Editing a nanobody against an NADPH-dependent FMN reductase

The target is an NADPH-dependent FMN reductase from Bacillales: MTDILLISGSPSAFSRSDIVLSYIGMLLEESGRSFDIVSVRDFPAEVLAQGLFQHQSISEFSKKVAEAEKIVIASPVYKASYTGVLKALLDLLPQEAFLDKPLLPVAVGGTVFHLLSIEYSFKPLFSSLGCTSILKGVYAVDSQIHKVDGITDSALAERISGEVNKLLSV

The starting nanobody, numbered sequentially along its chain, is: DVQLVESGGGLVQPGGSLRLSCAASESIKGILLLAWYRQGPGEQRELVAVINYKDVTEYADSVKGRFTISRDNAKNMVYLLMSNLRPEDTAVYYCNRQVNGPWGQGTQVTVSS

Computed backbone of the complex, before any changes:
């Protein structure tokens, strides 16, 4: 049984949203919590593009979701929303895949004008998968995350820590 | 906190090879991203190579095809194999987990004819 499953919605292997996920992984390690990691990049492109529900990679992903007690999902903001490739992956999960699993959404965008993407895009998607315990989440702007120095904004680091602590206490 | 210690630098002729090592004080198995960086004299630190938890890699254009990043979770090591070295590769090389944190002392690579 995996305690927490981290899901990366980034089509790029080295995105700022992955830096936030890596930071969350560090916080989970410091709290003595186990976790596993899945990325949209772990799946063959044809599986996602053709919706191959019965492919072995999807069976394995569904099992990891089922075994996780808590979920963290991070995505860059594309067109005021999560990435299309994240949607393509989550479309292949069974109904109610997130039932009874507290979930922390993380969004990283280029502008503060998309900060409502969590409320108006991310959370409706997760609710459709049965999630009833969706945390407020973290919206970060690209400038708060440096590709060399990491998370350079202390207010952002505190918001991430606060949300992770809430996730761990539910 | 995971401490990362770089080693393996040295003086090498153009066209030569070196393997840099990064020893972690704790398990790296669950670390999402590990990276090598370099900083030349008077230059800003730049990302050279990144490896994720599934061994997917990405490289700076200036080193693509010549450098290979790898990780060994059993030994808690990250490596950078540098081939066909050029004078412009001269720098102090650092490894880090691409999130934040203190930088180590690095390891000096000098490529000189």
């Amino acid at each position: 049984m995996t305690d927490i499953l981290l899901i990366s919605g980034s089509p790029s292997a080295f995105s700022r949203s992955d830096i936030v996920l890596s930071y969350i992984g560090m916080l989970l390690e410091e709290s003595g919590r186990s976790f596993d990691i899945v990325s949209v990049r772990d799946f063959p492109a044809e599986v996602l593009a053709q919706g191959l529900f019965q492919h072995q990679s999807i069976s394995e992903f569904s099992k990891k979701v089922a075994e996780a007690e808590k979920i963290v999902i991070a995505s860059p903001v594309y067109k005021a929303s999560y990435t299309g490739v994240l949607k393509a992956l989550l479309d292949l999960l069974p109904q109610e895949a997130f039932l009874d699993k507290p979930l922390l959404p993380v969004a990283v965008g280029g502008t503060v004008f998309h900060l409502l993407s969590i409320e108006y895009s991310f959370k409706p998607l997760f609710s459709s998968l049965g999630c009833t315990s969706i945390l407020k989440g973290v919206y970060a702007v690209d400038s708060q995350i440096h590709k060399v120095d990491g998370i350079t904004d202390s207010a952002l680091a505190e918001r991430i820590s606060g949300e992770v602590n809430k996730l761990l206490s539910v | 906190d995971v401490q990362l210690v770089e080693s393996g630098g040295g003086l090498v002729q153009p066209g030569g090879s070196l393997r840099l090592s990064c020893a972690a004080s704790e398990s790296i198995k669950g670390i999402l991203l590990l990276a090598w960086y370099r900083q030349g004299p008077g230059e800003q630190r730049e990302l050279v190579a990144v490896i994720n938890y599934k061994d997917v890699t990405e490289y700076a254009d200036s080193v693509k095809g010549r450098f290979t990043i790898s990780r060994d979770n059993a030994k808690n090591m990250v490596y950078l194999l540098m081939s066909n070295l050029r004078p412009e590769d001269t720098a102090v090389y650092y490894c880090n987990r691409q999130v934040n944190g203190p930088w180590g002392q690095g390891t000096q690579v000098t490529v000189s004819s």

All structures and effects on binding described here are computed predictions, not laboratory measurements.

The first design changes the binder's Gly30 to Asn in CDR1 and Lys54 to Arg in CDR2. Gly30 only grazes target Phe35 and Ile37, while Lys54 rests against target Asp42. The model suggests that the pair raises affinity, and it becomes the running best. Asn30 lies against Phe35 and hydrogen-bonds to its backbone, and Arg54 forms a salt bridge with Asp42. Either interaction could account for the gain.

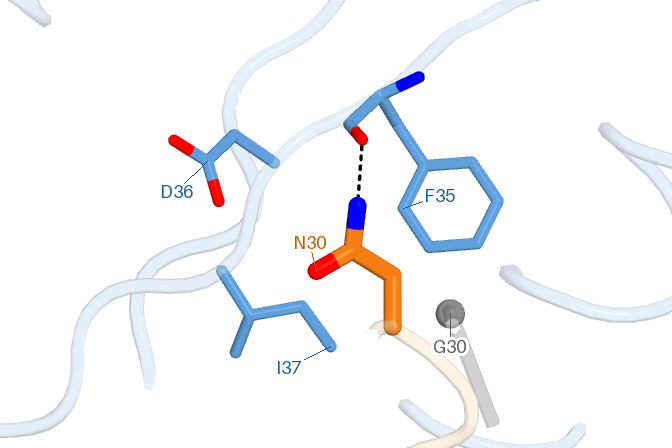
Gly30 to Asn beside target Phe35, Asp36 and Ile37, with the old residue gray, the new one orange and the target's residues blue. Only one of the repeated predictions is pictured each time, with dashes for its possible hydrogen bonds; only those that persist from model to model count as bonds in the text.

The second design changes Arg97 to Pro in CDR3, where the arginine contacts target Met26 and pairs with target Glu29. Its predicted affinity trails that of the running best. Proline keeps the Met26 contact but cannot form the salt bridge, a likely cause of the decline.

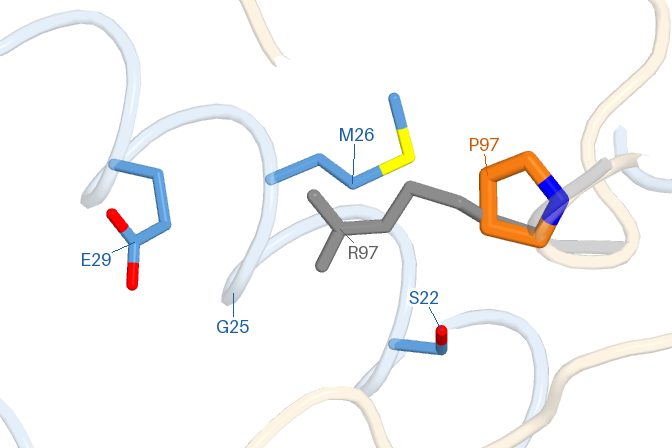
Arg97 to Pro near target Met26 and Glu29.

In CDR2, Tyr53 to Ser replaces a residue that sits on target Ile37 and hydrogen-bonds to the target's Ser39 backbone and Asp42. If the binder takes on this edit, its engagement is expected to be impaired. Serine loses both bonds and hardly reaches Ile37, and a new backbone hydrogen bond between binder Asn100 and target Asp149 apparently cannot compensate.

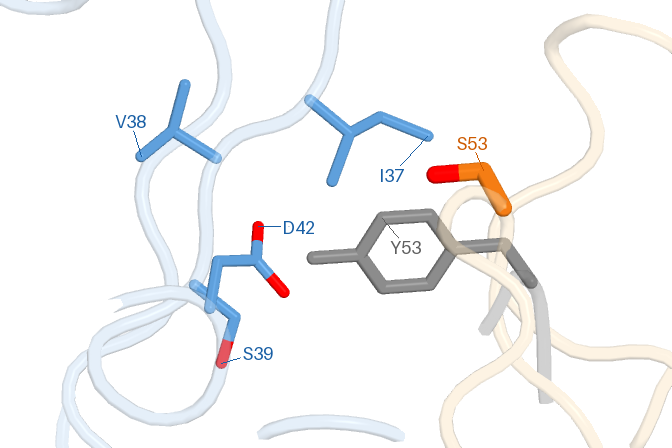
Tyr53 to Ser near target Ile37, Ser39 and Asp42.

The next design combines Arg97 to Ser with Asn100 to Tyr in CDR3. Arg97 engages target Met26 and Glu29, whereas Asn100 only brushes target Tyr23 and the loop from Asp149 to Ile151. This variant is predicted to be a much weaker binder. Tyr100 reaches Met26, but Ser97 makes no lasting contact. The missing salt bridge is again a plausible cause, although the tyrosine may contribute.

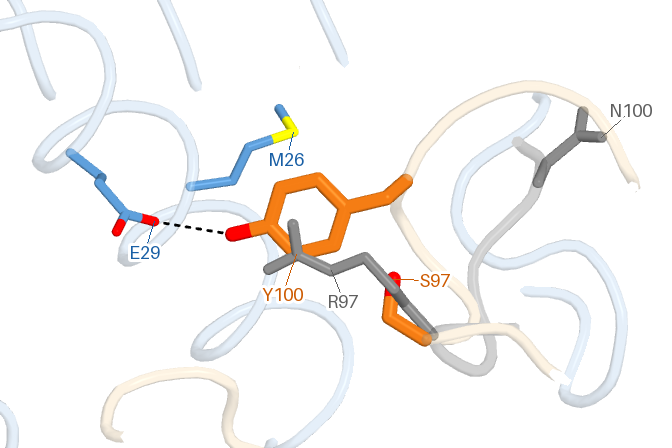
Arg97 to Ser and Asn100 to Tyr near target Met26 and Glu29, with the old binder laid onto the new pose.

Arg54 to Leu and Asn100 to Asp alter the binder's partner for target Asp42 and its light contact with the Asp149 loop. The model suggests that affinity falls sharply. No reliable bound arrangement emerges, so contacts cannot explain the result. Chemically, removing a positive charge and adding a negative one may suit these acidic surroundings poorly.

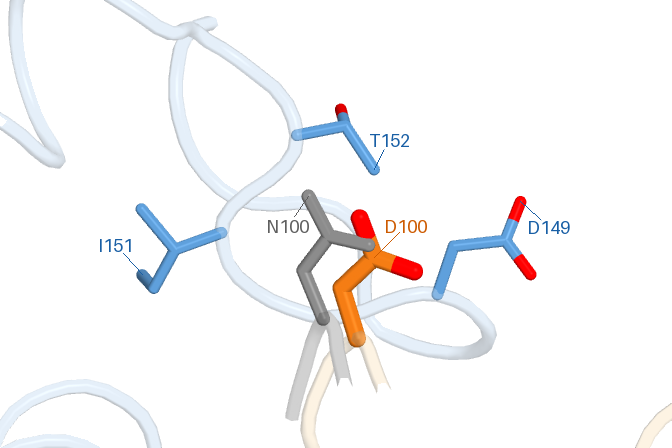
Asn100 to Asp with target Asp149, Ile151 and Thr152.

Another design pairs Leu32 to Ile in CDR1 with Val56 to Thr in CDR2. Leu32 sits among target Asp18, Leu21, Ser22 and Ile37, and Val56 meets target Ala13 and Phe14. The predicted affinity roughly equals that of the running best, so neither edit is kept. Ile32 gives up Asp18 and Thr56 gives up Ala13, but these similarly sized replacements preserve the other contacts, which seems to suffice.

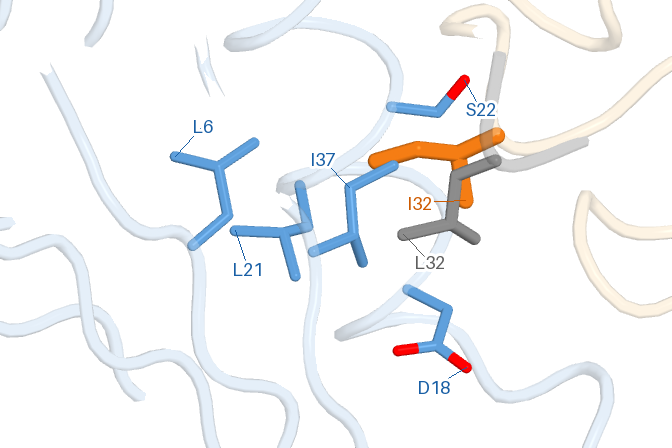
Leu32 to Ile among target Asp18, Leu21, Ser22 and Ile37.

Leu32 to Ile is then combined with Leu33 to Phe. Leu32 has the contacts just described, and Leu33 touches target Phe14, Asp18 and Ile19. With these edits, engagement is expected to be greatly enhanced, and both are carried forward. Ile32 again meets target Leu21, Ser22 and Ile37, while Phe33 keeps the old leucine's partners, perhaps filling the space between them more fully with its ring. The earlier neutral result with Ile32 points toward Phe33, though no design tests it alone. Elsewhere, binder Asn30 gains contact with target Ile37, binder Arg54 and Asn100 bond to the target backbone at Ile37 and Asp149 respectively, and binder Tyr53 loses its hydrogen bonds.

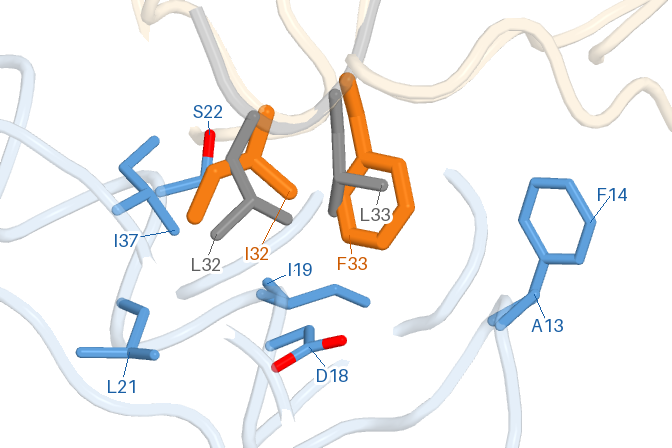
Leu32 to Ile and Leu33 to Phe near target Phe14, Ile19, Leu21 and Ile37.

Ile32 to Tyr changes the binder residue lying between the target's helical Leu21 and Ser22 and its strand residue Ile37. The variant is modelled as the weaker binder. Tyrosine retains these partners and adds a hydrogen bond to target Asp18, and binder Tyr53 regains its bonds, but binder Asn30 and Arg54 lose their hold on Ile37. The bulky ring may shift the neighbouring loops at a cost that extra hydrogen bonds do not repay.

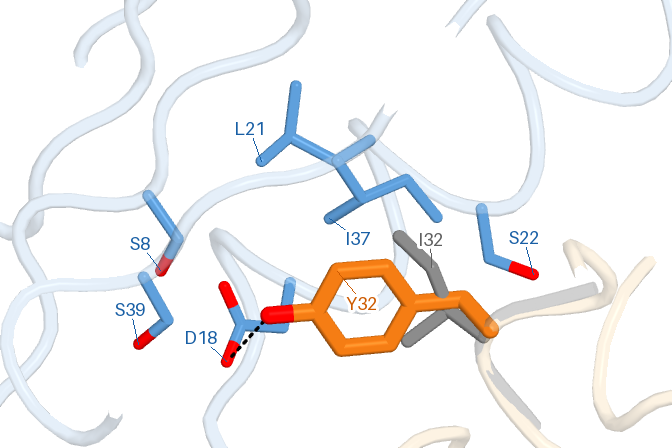
Ile32 to Tyr among target Asp18, Leu21, Ser22 and Ile37.

Val56 to Asp and Glu58 to Lys edit two CDR2 residues that touch target Phe14, with Val56 also meeting target Ala13. The model suggests that affinity stays about where it was, and the running best is unchanged. Those contacts persist, and Asp56 forms a salt bridge with target Arg41. However, Lys58 lies near target Lys147 and binder Arg54 near Arg41, so repulsion may cancel the benefit.

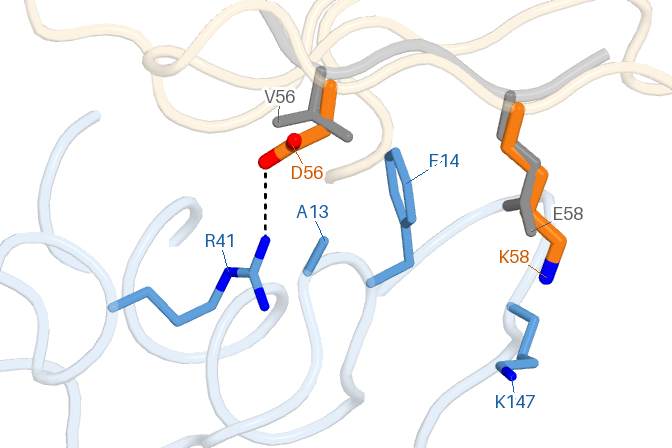
Val56 to Asp and Glu58 to Lys near target Ala13, Phe14, Arg41 and Lys147.

The next design changes Ile31 to Val in CDR1 and Val50 to Tyr in CDR2. Ile31 skims target Glu29, and Val50 leans on target Phe14. The computed affinity falls short of the running best. Both new residues keep the same partners, so their contacts explain little. Tyrosine may crowd Phe14, and binder Arg54 does lose its bond to the target's Ile37 backbone.

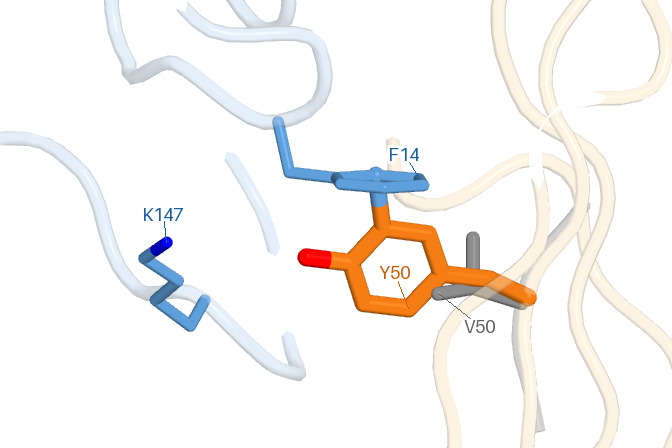
Val50 to Tyr near target Phe14 and Lys147.

Gly101 to Ala adds a methyl group at a CDR3 position with no persistent target contact. If the binder takes on this edit, its engagement is predicted to be enhanced, and this design becomes the running best. Ala101 only grazes target Met26, and binder Asn100 loses its backbone bond to target Asp149, so contacts offer no clear explanation. Alanine is less flexible than glycine and may steady the loop.

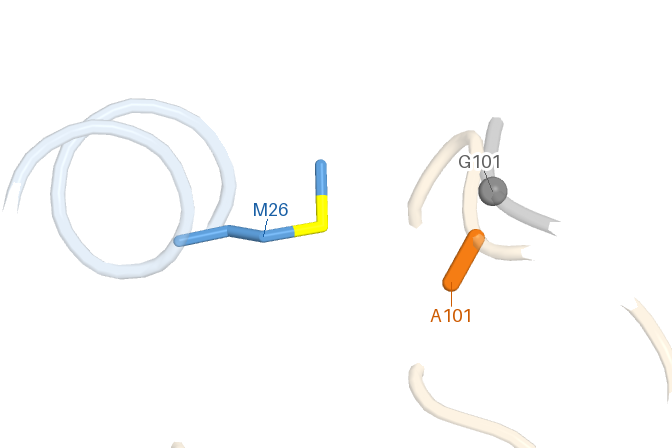
Gly101 to Ala near target Met26.

Ile32 to Val and Tyr53 to Asn shorten two binder side chains that rest on target Ile37, the first also touching target Leu21 and Ser22. This variant is predicted to bind far more weakly. Val32 no longer reaches Leu21, Asn53 scarcely meets Ile37, and binder Asn30 also loses Ile37. Thinner packing over this hydrophobic patch is the likely cause, though the edits cannot be separated.

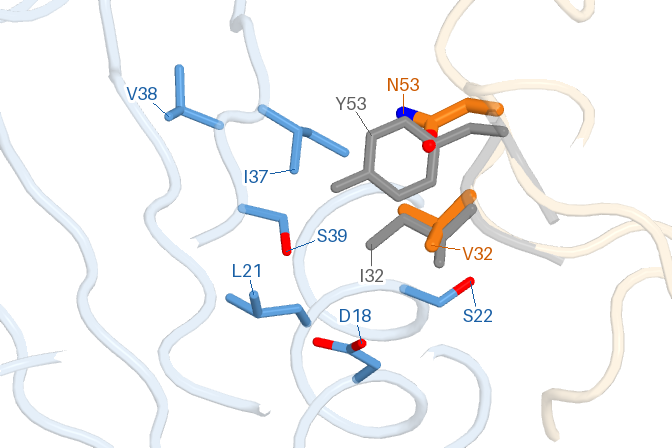
Ile32 to Val and Tyr53 to Asn near target Leu21, Ser22 and Ile37.

Phe33 to Trp is tried with Arg54 to Lys. Phe33 contacts target Phe14, Asp18 and Ile19, while Arg54 bonds to the target's Ile37 backbone and Asp42. The model suggests that these edits lower affinity. Trp33 keeps the same neighbours, but Lys54 loses both bonds and only brushes Asp42. The binder's framework Tyr37 also loses a hydrogen bond to the backbone of target Val148. Either lysine's shorter reach or tryptophan's bulk could be responsible.

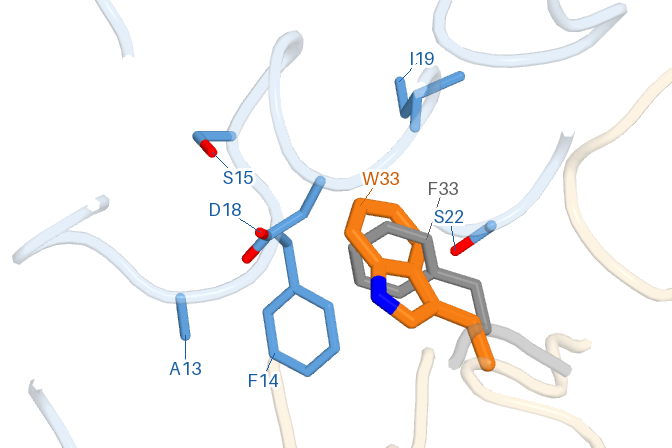
Phe33 to Trp near target Phe14, Asp18 and Ile19.

Ile32 to Thr revisits the binder's contact with target Leu21, Ser22 and Ile37. Its predicted affinity trails that of the running best by a wide margin. Threonine retains only Ser22. It is branched like isoleucine, but probably too short and polar to cover the two hydrophobic residues.

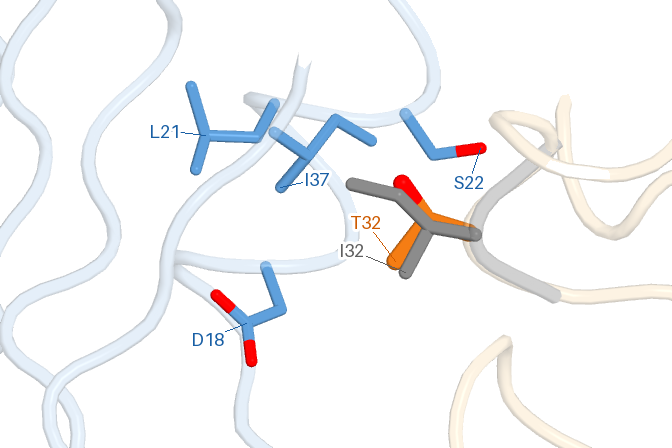
Ile32 to Thr among target Asp18, Leu21, Ser22 and Ile37.

Phe33 to Leu is combined with Asn100 to Leu. Phe33 lies against target Phe14, Asp18 and Ile19, and Asn100 now touches target Ile151 and hydrogen-bonds to its backbone. With these edits, engagement is expected to be severely impaired. Leu33 loses Asp18, and Leu100 stays against Ile151 without the hydrogen bond. This fits a preference for phenylalanine at position 33, but the lost bond may matter as well.

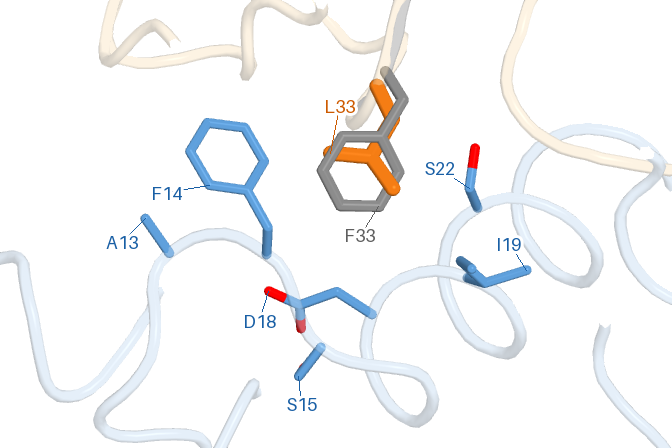
Phe33 to Leu near target Phe14, Asp18 and Ile19.

The best design overall carries Gly30 to Asn, Leu32 to Ile, Leu33 to Phe, Lys54 to Arg and Gly101 to Ala. Its interface is modelled with confidence, and it is predicted to bind far better than the starting nanobody: DVQLVESGGGLVQPGGSLRLSCAASESIKNIIFLAWYRQGPGEQRELVAVINYRDVTEYADSVKGRFTISRDNAKNMVYLLMSNLRPEDTAVYYCNRQVNAPWGQGTQVTVSS

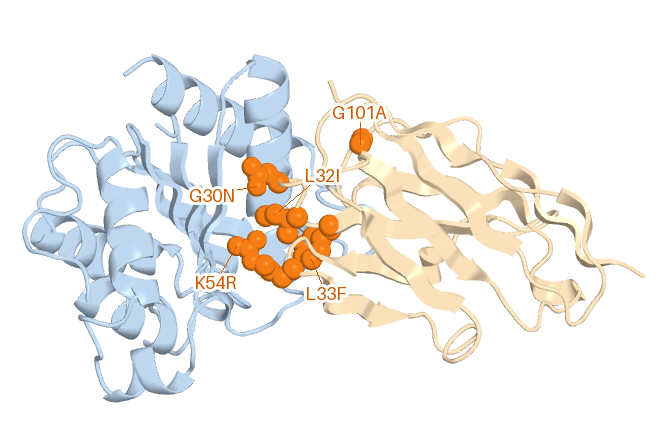
The final complex, with the target pale blue, the binder pale orange and the side chains that differ from the start as orange spheres.

Against this target, the predictions favor a closely fitted hydrophobic pair in CDR1: isoleucine or leucine at binder position 32 to span target Leu21 and Ile37, and phenylalanine at 33 against target Phe14 and Ile19. Around this pair, they favor binder Tyr53 over target Ile37, and arginines at 54 and 97 to pair with target Asp42 and Glu29. Alanine is preferred to glycine at 101. Asparagines at 30 and 100 supply hydrogen bonds to the target backbone, although neither is tested alone. The predictions disfavor small, polar or bulky aromatic residues at 32, short polar residues at 53, and designs that give up either salt bridge.